# Shaping a minibinder against an SH3 domain-containing protein

The binder covers a surface built from the target's strands and the loops between them. Nonpolar side chains and prolines lie across this surface, with charged and polar residues around them. The target is an SH3 domain-containing protein, and the binder is a helical miniprotein of 81 residues.

Target sequence: MSVKKYLVVSPHESEFPSPITFRKGAPLVVGEEYEGSEGWDNWFLCSTPGQEPGWVPGQIIERLDGTAGRALDDYTARELDVQEGEVLIGTRALNGWLWCEKSNGSASGWVPLENLKEIPE

Starting binder sequence: SMSEQEQYEALRQRMINMVEEFLEEMGGELDEEQRELLADFAAALKGTENMKEFYAVMREFGRNETFYELFDLIIEFFASQ

Structure prediction before any mutation:
Amino acid sequence: MSVKKYLVVSPHESEFPSPITFRKGAPLVVGEEYEGSEGWDNWFLCSTPGQEPGWVPGQIIERLDGTAGRALDDYTARELDVQEGEVLIGTRALNGWLWCEKSNGSASGWVPLENLKEIPE
Amino acid sequence: SMSEQEQYEALRQRMINMVEEFLEEMGGELDEEQRELLADFAAALKGTENMKEFYAVMREFGRNETFYELFDLIIEFFASQ
């Protein structure tokens, strides 16, 4: 997993105040795949006890049948609020989104790759 | 593309179907409290009209340790199918 810097070229705001969060092994009911024009493929709307339903990357879902699944990894759907011109540290890209940290370490979360431009080292 | 309402309806129905199938097939293995809790959960889901209400049901029942254990058993049941 490589660490790279990214410039925010358009702002992003979180839409989910209570992002679904769980640990590896969590029981999941797997809903519909995201259907949008953004190219964000392989995201599924999932539900687990005590949490608001939320989008989970298919890579971390062990599908036990068409609707039952288990988490293959710890996960949070938390998104990061960012403004144009910010520089972020990105570590993991999944399905058109990048897990980012503020350069001062104050916050972390998912940001759409389309809002970012990679800064060459 | 599916609206939030359509996403809710599909997820709700999948959850109800899973619970009801589990009760039909495994209800004899459960005690009265367990059966009643799952029946109450299914009934609560059937009474919802949107994603906000669905989440409220999941949160309420998710506070119950017995419910969480039952939910885990439901997922295990479908894994064995």
């Amino acid at each position: 997993m490589s660490v790279k810097k990214y410039l925010v070229v358009s702002p992003h705001e979180s839409e989910f105040p209570s992002p679904i969060t769980f640990r590896k092994g969590a029981p999941l009911v797997v809903g519909e795949e995201y259907e949008g024009s953004e190219g964000w493929d392989n995201w599924f709307l999932c539900s687990t006890p005590g949490q608001e339903p939320g989008w989970v990357p298919g890579q971390i879902i062990e599908r036990l049948d068409g609707t039952a699944g288990r988490a293959l990894d710890d996960y949070t759907a938390r998104e990061l609020d960012v403004q144009e011109g910010e520089v972020l540290i990105g570590t993991r890209a999944l399905n058109g989104w990048l897990w980012c940290e503020k350069s001062n370490g104050s916050a972390s979360g998912w940001v759409p790759l389309e809002n970012l431009k990679e800064i060459p080292e | 593309s599916m609206s939030e309402q359509e996403q809710y309806e599909a997820l709700r129905q999948r959850m109800i179907n899973m619970v009801e199938e589990f009760l039909e097939e495994m209800g004899g293995e459960l005690d009265e409290e367990q059966r009643e809790l799952l029946a109450d959960f299914a009934a609560a889901l059937k009474g919802t009209e949107n994603m906000k209400e669905f989440y409220a049901v999941m949160r309420e029942f998710g506070r119950n340790e017995t419910f969480y254990e039952l939910f885990d058993l439901i997922i295990e049941f479908f894994a064995s199918q």

At the start, binder helix 1 lies against target Val29, Glu32, Leu45 and Trp55. Helix 3 follows the target stretch from Ser47 to Pro53, and helix 4 meets target Pro27, Pro49, Ala68 and Arg70.

All structures and effects described here are computed, not measured, and come from assessing the interface in predicted complexes. Each trial makes one or more replacements in the binder and is compared with the parent, the best design up to that point.

## Trial 1

What happens when Q7V in helix 1 is combined with M51Y and G62D in helix 3?

Prediction: Binding is predicted to be essentially unchanged, and the starting design remains the parent. Binder Val7 rests against target Leu45 and Trp55, as the glutamine does. Tyr51 keeps the methionine's contact with target Pro53 and adds Leu45, while Asp62 sits closer to target Pro49 and Gly50 than the glycine does. Binder Ile75 loses touch with target Arg70. The added contacts bring no net benefit, though opposing effects could be hidden within the group.

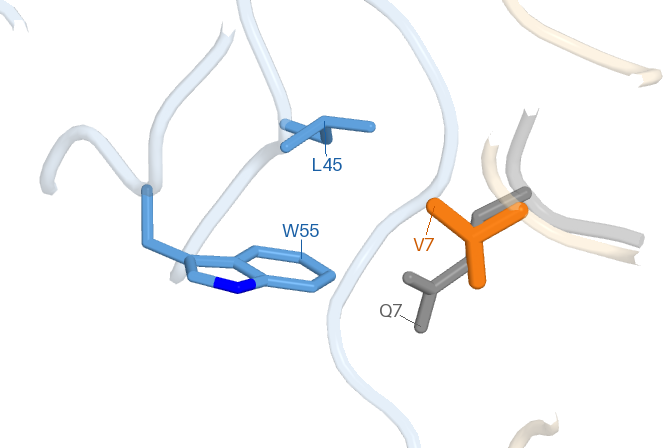
Q7V beside target Leu45 and Trp55, with the old side chain in gray, the new one in orange and target residues in blue. Throughout, dashed lines are the polar contacts of just the one model drawn; only those that persist from model to model count as bonds in the text.

## Trial 2

What does reversing a charge in helix 3 with R59E do?

Prediction: The replacement is predicted to be tolerated, with no gain, so the parent stays. Arginine and glutamate at binder position 59 both only graze target Gly50, and binder Ile75 again loses its contact with target Arg70. Neither charge has a salt-bridge partner on the target, which probably explains why the sign matters so little here.

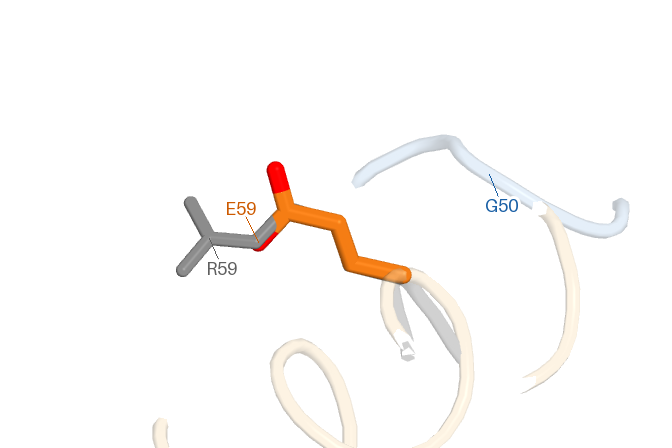
R59E near target Gly50.

## Trial 3

How does the complex respond to A79G, near the end of helix 4?

Prediction: A79G is predicted to stabilize the complex, and this variant becomes the parent. Binder Ala79 leans on target Leu64, whereas glycine hardly reaches it. The contacts alone do not explain the gain. Removing the methyl group may let the end of the helix settle more comfortably beside the target loop.

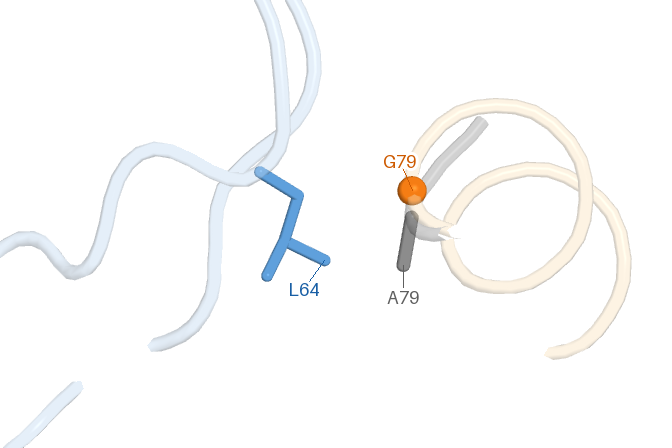
A79G next to target Leu64.

## Trial 4

What follows from pairing Q7Y in helix 1 with Y68N in helix 4?

Prediction: Predicted binding is improved, and both replacements are carried forward. Binder Tyr7 keeps the glutamine's contact with target Trp55, exchanges Leu45 for Glu32, and forms a hydrogen bond to the backbone of Glu35. Tyrosine suits such a site because it offers a broad ring for packing and a hydroxyl at its tip.

At binder position 68, the original tyrosine lies against target Pro27 and Pro49, while asparagine merely brushes Pro49. The new contacts of Tyr7 are a plausible source of the gain, but neither replacement is tested alone.

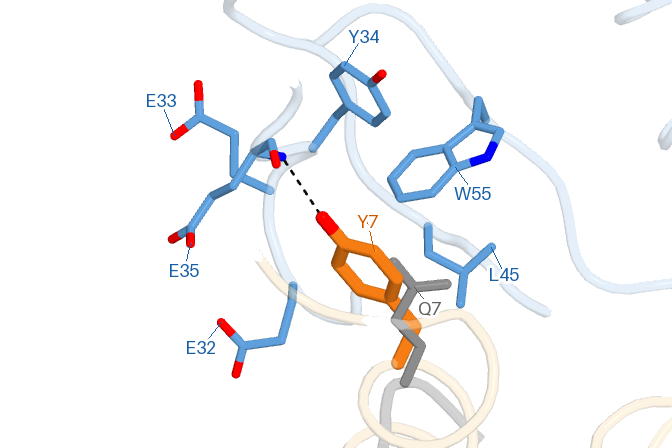
Q7Y among target Glu32, Tyr34, Glu35, Leu45 and Trp55.

## Trial 5

What is the effect of three smaller side chains, R14V in helix 1, Y55G in helix 3 and F78V in helix 4?

Prediction: Predicted affinity increases, and all three pass into the new parent. Binder Arg14 forms a salt bridge with target Glu32, hydrogen bonds to the backbone of Val30 and Gly31, and touches Gly31 and Thr67. Valine retains only the Thr67 contact. Gly55 largely gives up the tyrosine's contacts with target Gln51 and Glu52, while Val78 settles against target Ala68, which the phenylalanine only skims.

Elsewhere, binder Met18 gains target Thr67, Met51 gains Leu45, and Arg59 gains Gln51. Trimming bulky residues may let the helices seat more closely, outweighing the lost polar bonds, but the credit belongs to the group.

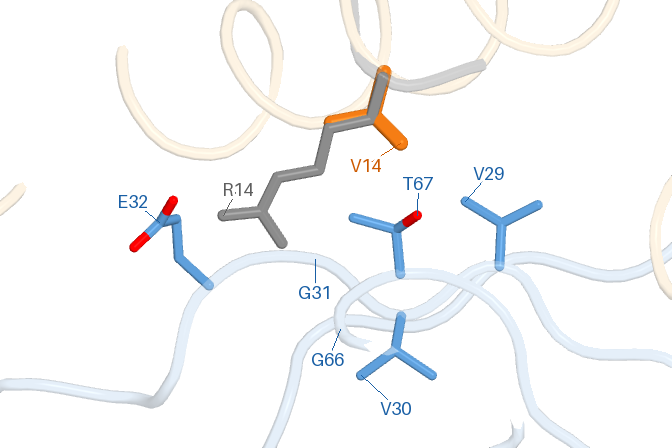
R14V with target Val30, Gly31, Glu32 and Thr67.

## Trial 6

How does the binder fare with S1N at its N-terminus and F71Y in helix 4?

Prediction: The pair is predicted to be tolerated, without improving on the parent, and is not kept. Binder position 1 stays at the fringe, near target Glu35. Tyr71 preserves the phenylalanine's contacts with target Pro27, Val29 and Pro49, adds Thr48, and hydrogen bonds to the backbone of Ser47. Binder Ile75 gains target Leu28 and Val29, but Met58 loses Pro49. The site seems to have room for a hydroxyl on the ring, though the extra bond brings no evident benefit.

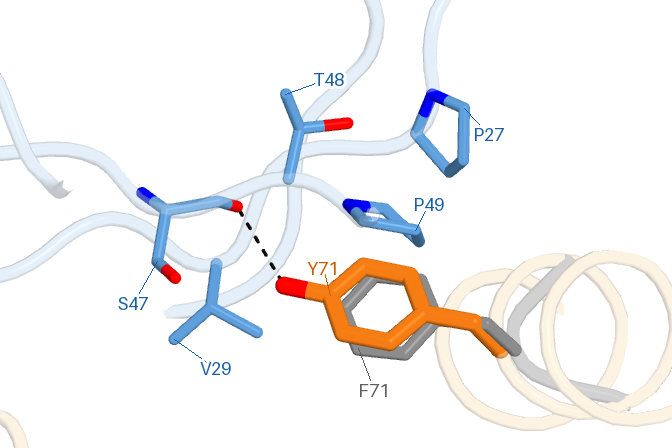
F71Y with target Pro27, Val29, Ser47, Thr48 and Pro49.

## Trial 7

What comes of A10I in helix 1 together with N68R in helix 4?

Prediction: Predicted binding is unchanged, and the parent stands. Binder Ile10 reaches target Glu32 more fully than alanine does, but a nonpolar side chain probably gains little beside an acidic one. Arg68, like the asparagine, has only a glancing contact with target Pro49. Both positions appear peripheral.

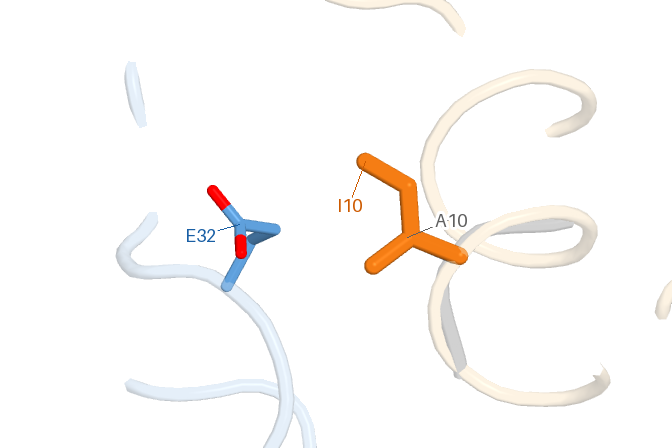
A10I beside target Glu32.

## Trial 8

What happens with L11Y in helix 1 and M58I in helix 3?

Prediction: The combination is predicted to weaken binding and is set aside. Binder Leu11 fits against target Leu45, Ser47 and Pro53. Tyrosine loses Pro53 but spreads onto Val29, Gly31 and Cys46, hydrogen bonding to Val29 and Ser47. Ile58 keeps the backbone hydrogen bond to target Gly50 but lacks the methionine's contacts with Thr48 and Pro49.

Binder Gly79 gains a backbone hydrogen bond with target Asp65, while Met18 loses Thr67 and Ala68, and Phe54 loses Ser47. New hydrogen bonds apparently fail to pay for the disturbed packing, and either replacement could be responsible.

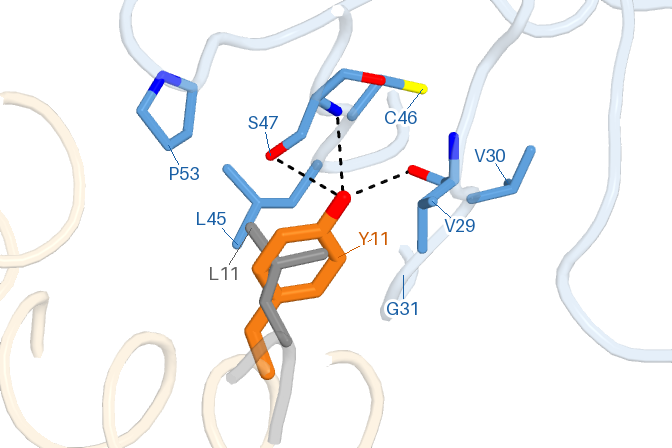
L11Y among target Val29, Gly31, Leu45, Cys46, Ser47 and Pro53.

## Trial 9

How does L11V in helix 1 perform alongside M58N and R59Y in helix 3?

Prediction: Predicted affinity decreases, so the parent is retained. Binder Val11 touches target Gly31 and Leu45 but no longer reaches Ser47 or Pro53. Asn58 keeps the backbone bond to target Gly50 and adds hydrogen bonds to Ser47 and the backbone of Gln51, yet loses the packing against Thr48 and Pro49. Tyr59 gives up the arginine's contacts with target Gln51 and Glu52.

Binder Tyr7 and Val14 pick up target Tyr34 and Val29, respectively. As in trial 8, polar bonds seem a poor exchange for the fit of Leu11 and Met58, although the individual effects cannot be separated.

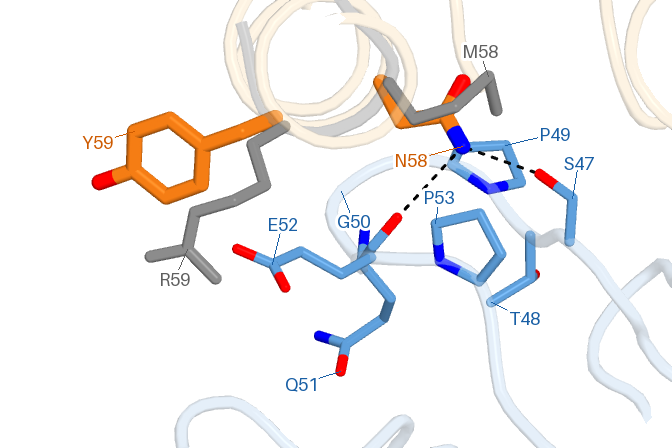
M58N and R59Y along the target stretch from Ser47 to Pro53.

## Trial 10

What does M51E, an acidic residue in helix 3, do on its own?

Prediction: M51E is predicted to destabilize the complex severely and is discarded. Binder Met51 lies against target Leu45 and Pro53, whereas glutamate makes no lasting contact with the target. Binder Met18 also loses target Thr67 and Ala68, and Arg59 loses Glu52. A carboxylate is costly to strip of water and gets nothing back from a nonpolar patch. That likely explanation also fits trial 1, where an uncharged tyrosine covers the same patch in a tolerated variant.

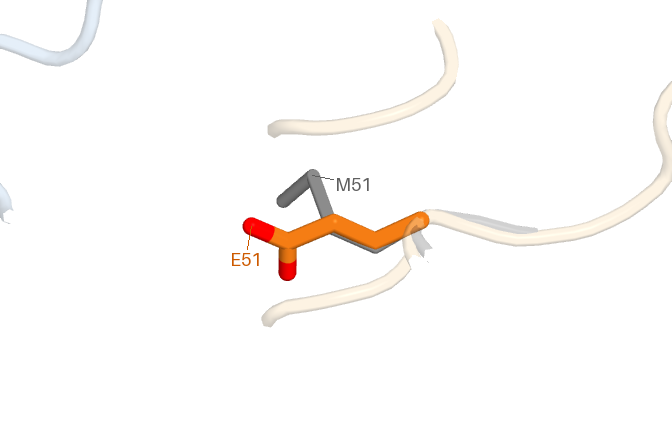
M51E, with the old binder laid onto the new pose and no target residue near enough to be drawn.

## Trial 11

What results from F54L and M58E in helix 3, combined with G79W in helix 4?

Prediction: The set is predicted to be highly damaging and is not carried forward. The variant has no reliable placement on the target, so its contacts cannot be read. In the parent, binder Phe54 meets target Ser47 and Pro53, Met58 lies along Thr48 and Pro49, and Gly79 sits near Leu64 and Ala68. Losing a ring, adding a charge at a packing site and putting bulk where glycine is favored could each contribute.

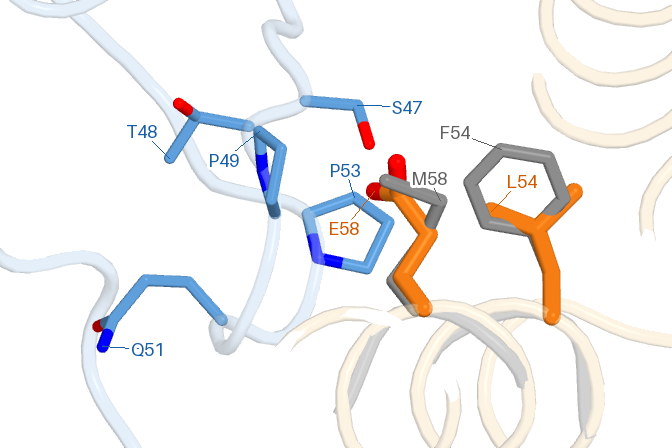
M58E and F54L near target Ser47, Thr48, Pro49, Gln51 and Pro53, with the variant laid onto the earlier design's pose.

## Trial 12

How does F67V in helix 4 affect the complex?

Prediction: Binding is expected to stay about the same, and the parent is kept. Binder Phe67 touches target Pro49, while valine has no persistent contact with the target. The ring appears dispensable, perhaps because binder Met58 and Phe71 also cover that proline.

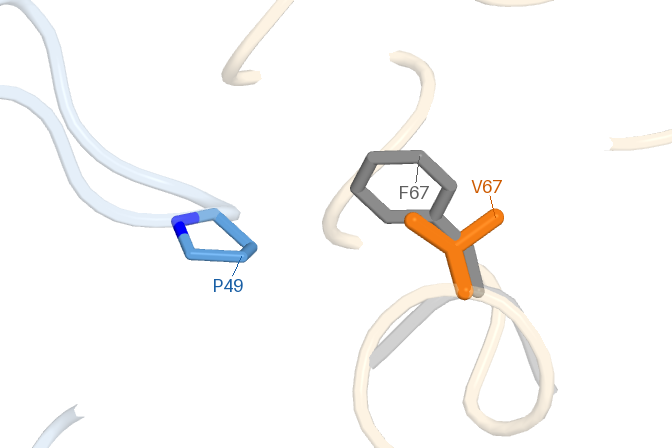
F67V near target Pro49.

## Trial 13

What happens when R59Q in helix 3 accompanies F67A in helix 4?

Prediction: Predicted binding is unchanged, and neither replacement is adopted. Binder Gln59 keeps the arginine's contacts with target Gln51 and Glu52 and adds Gly50. Ala67 loses target Pro49, which binder Phe61 now touches. Together with trials 2 and 12, this suggests that position 59 needs no positive charge and position 67 needs no ring.

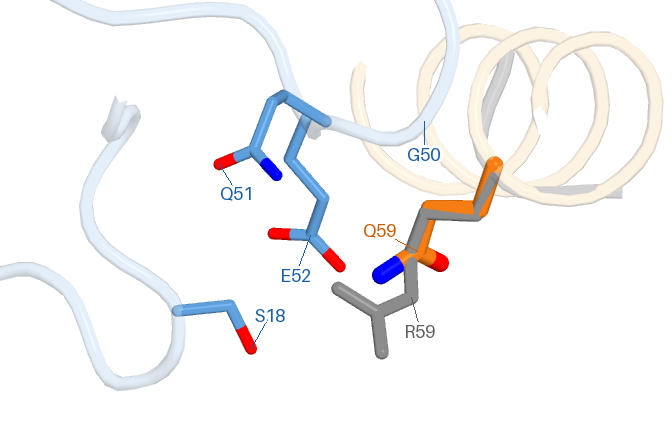
R59Q with target Gly50, Gln51 and Glu52.

## Trial 14

What does one more carbon in helix 4, through V78I, change?

Prediction: V78I is predicted to be tolerated but offers no advantage, so the parent keeps its valine. Both side chains rest against target Ala68. The extra carbon finds no new partner, as might be expected at the edge of an interface.

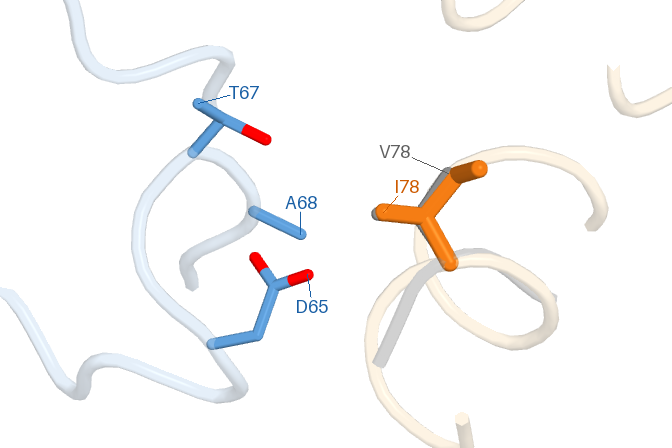
V78I near target Asp65, Thr67 and Ala68.

## Trial 15

How does the binder respond to F71L in helix 4?

Prediction: Predicted binding is sharply reduced, and the parent stays. Binder Phe71 spans target Pro27, Val29 and Pro49, but the leucine variant cannot be placed on the target with confidence. Flat aromatic rings stack well against prolines, and leucine, though hydrophobic, probably cannot bridge this site. The tolerated tyrosine in trial 6 supports a need for the ring.

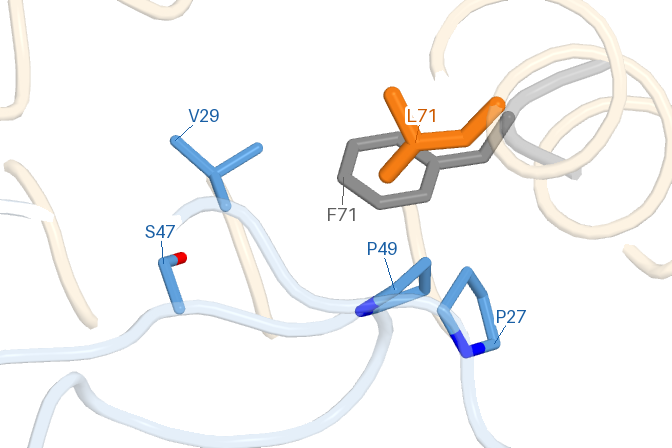
F71L with target Pro27, Val29, Ser47 and Pro49, the variant laid onto the earlier design's pose.

## Trial 16

What is the effect of M58Y alone in helix 3?

Prediction: M58Y is predicted to weaken binding greatly and is dropped. Binder Met58 lies along target Thr48 and Pro49, with its backbone bonded to Gly50. With tyrosine, no dependable arrangement of the complex emerges. The site may need a slender, flexible, nonpolar side chain. That would also fit the poorer variants carrying isoleucine, asparagine or glutamate here, though those contain other replacements too.

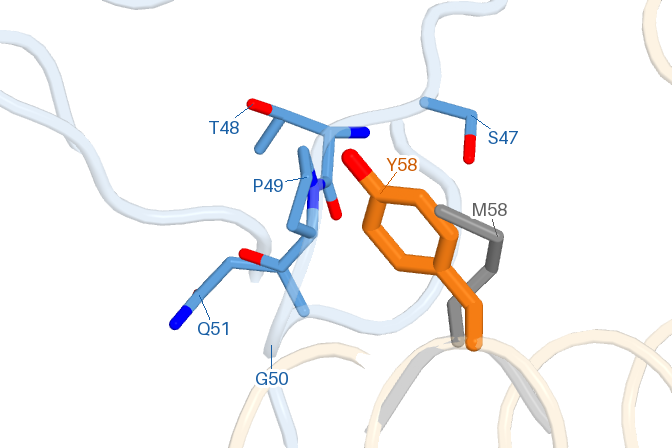
M58Y beside the target stretch from Ser47 to Gln51, with the variant laid onto the earlier design's pose.

## Trial 17

What follows from shortening a helix 4 side chain with V78A?

Prediction: Predicted affinity holds roughly steady, and the parent remains. Binder Ala78 only grazes target Asp65 and Ala68, giving up the valine's firmer contact with Ala68, while binder Tyr7 gains target Tyr34. Since alanine, valine and isoleucine fare alike, position 78 probably contributes little through its own packing.

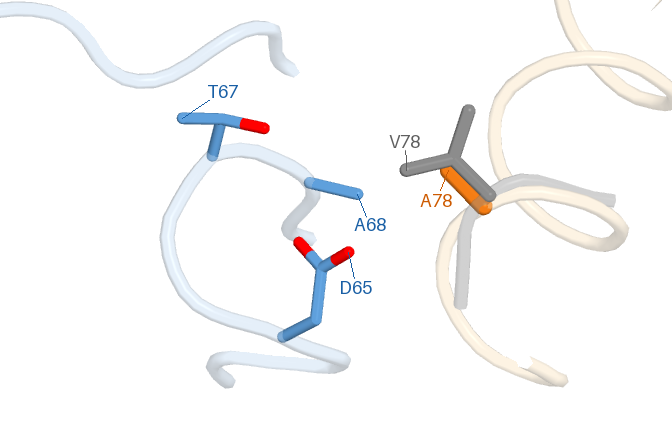
V78A near target Asp65, Thr67 and Ala68.

## The best design

The best design is the one produced in trial 5, carrying Q7Y, R14V, Y55G, Y68N, F78V and A79G. Its predicted binding is much better than that of the start, and its interface is modelled with confidence.

Final binder sequence: SMSEQEYYEALRQVMINMVEEFLEEMGGELDEEQRELLADFAAALKGTENMKEFGAVMREFGRNETFNELFDLIIEFVGSQ

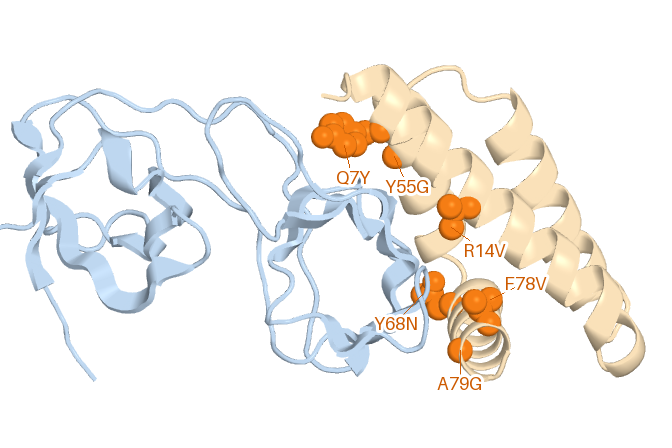
The whole final complex, with the target in pale blue, the binder in pale orange and side chains that differ from the start as orange spheres.

## What this target wants from a binder

The predictions favor close, mostly nonpolar packing around target Pro27, Val29, Leu45 and the stretch from Ser47 to Pro53. The clearest preferences are an aromatic ring at binder position 71, methionine at 58, and a sizeable uncharged side chain such as methionine at 51. Binder Leu11 and Phe54 also look worth keeping, although they are changed only in combinations. Binder Met15, Met18 and Ile75 add packing, and Asp72 and Glu76 form salt bridges with target Arg70, but none of these is tested by replacement.

Around this core, the predictions favor glycine at binder position 79 and, as parts of groups, tyrosine at 7 and smaller residues at 14, 55 and 78. Positions 1, 10, 59, 67 and 68 appear to allow some variety. They argue against an acid at 51, a ring at 58, leucine in place of the ring at 71, and trading the core's packing for extra hydrogen bonds.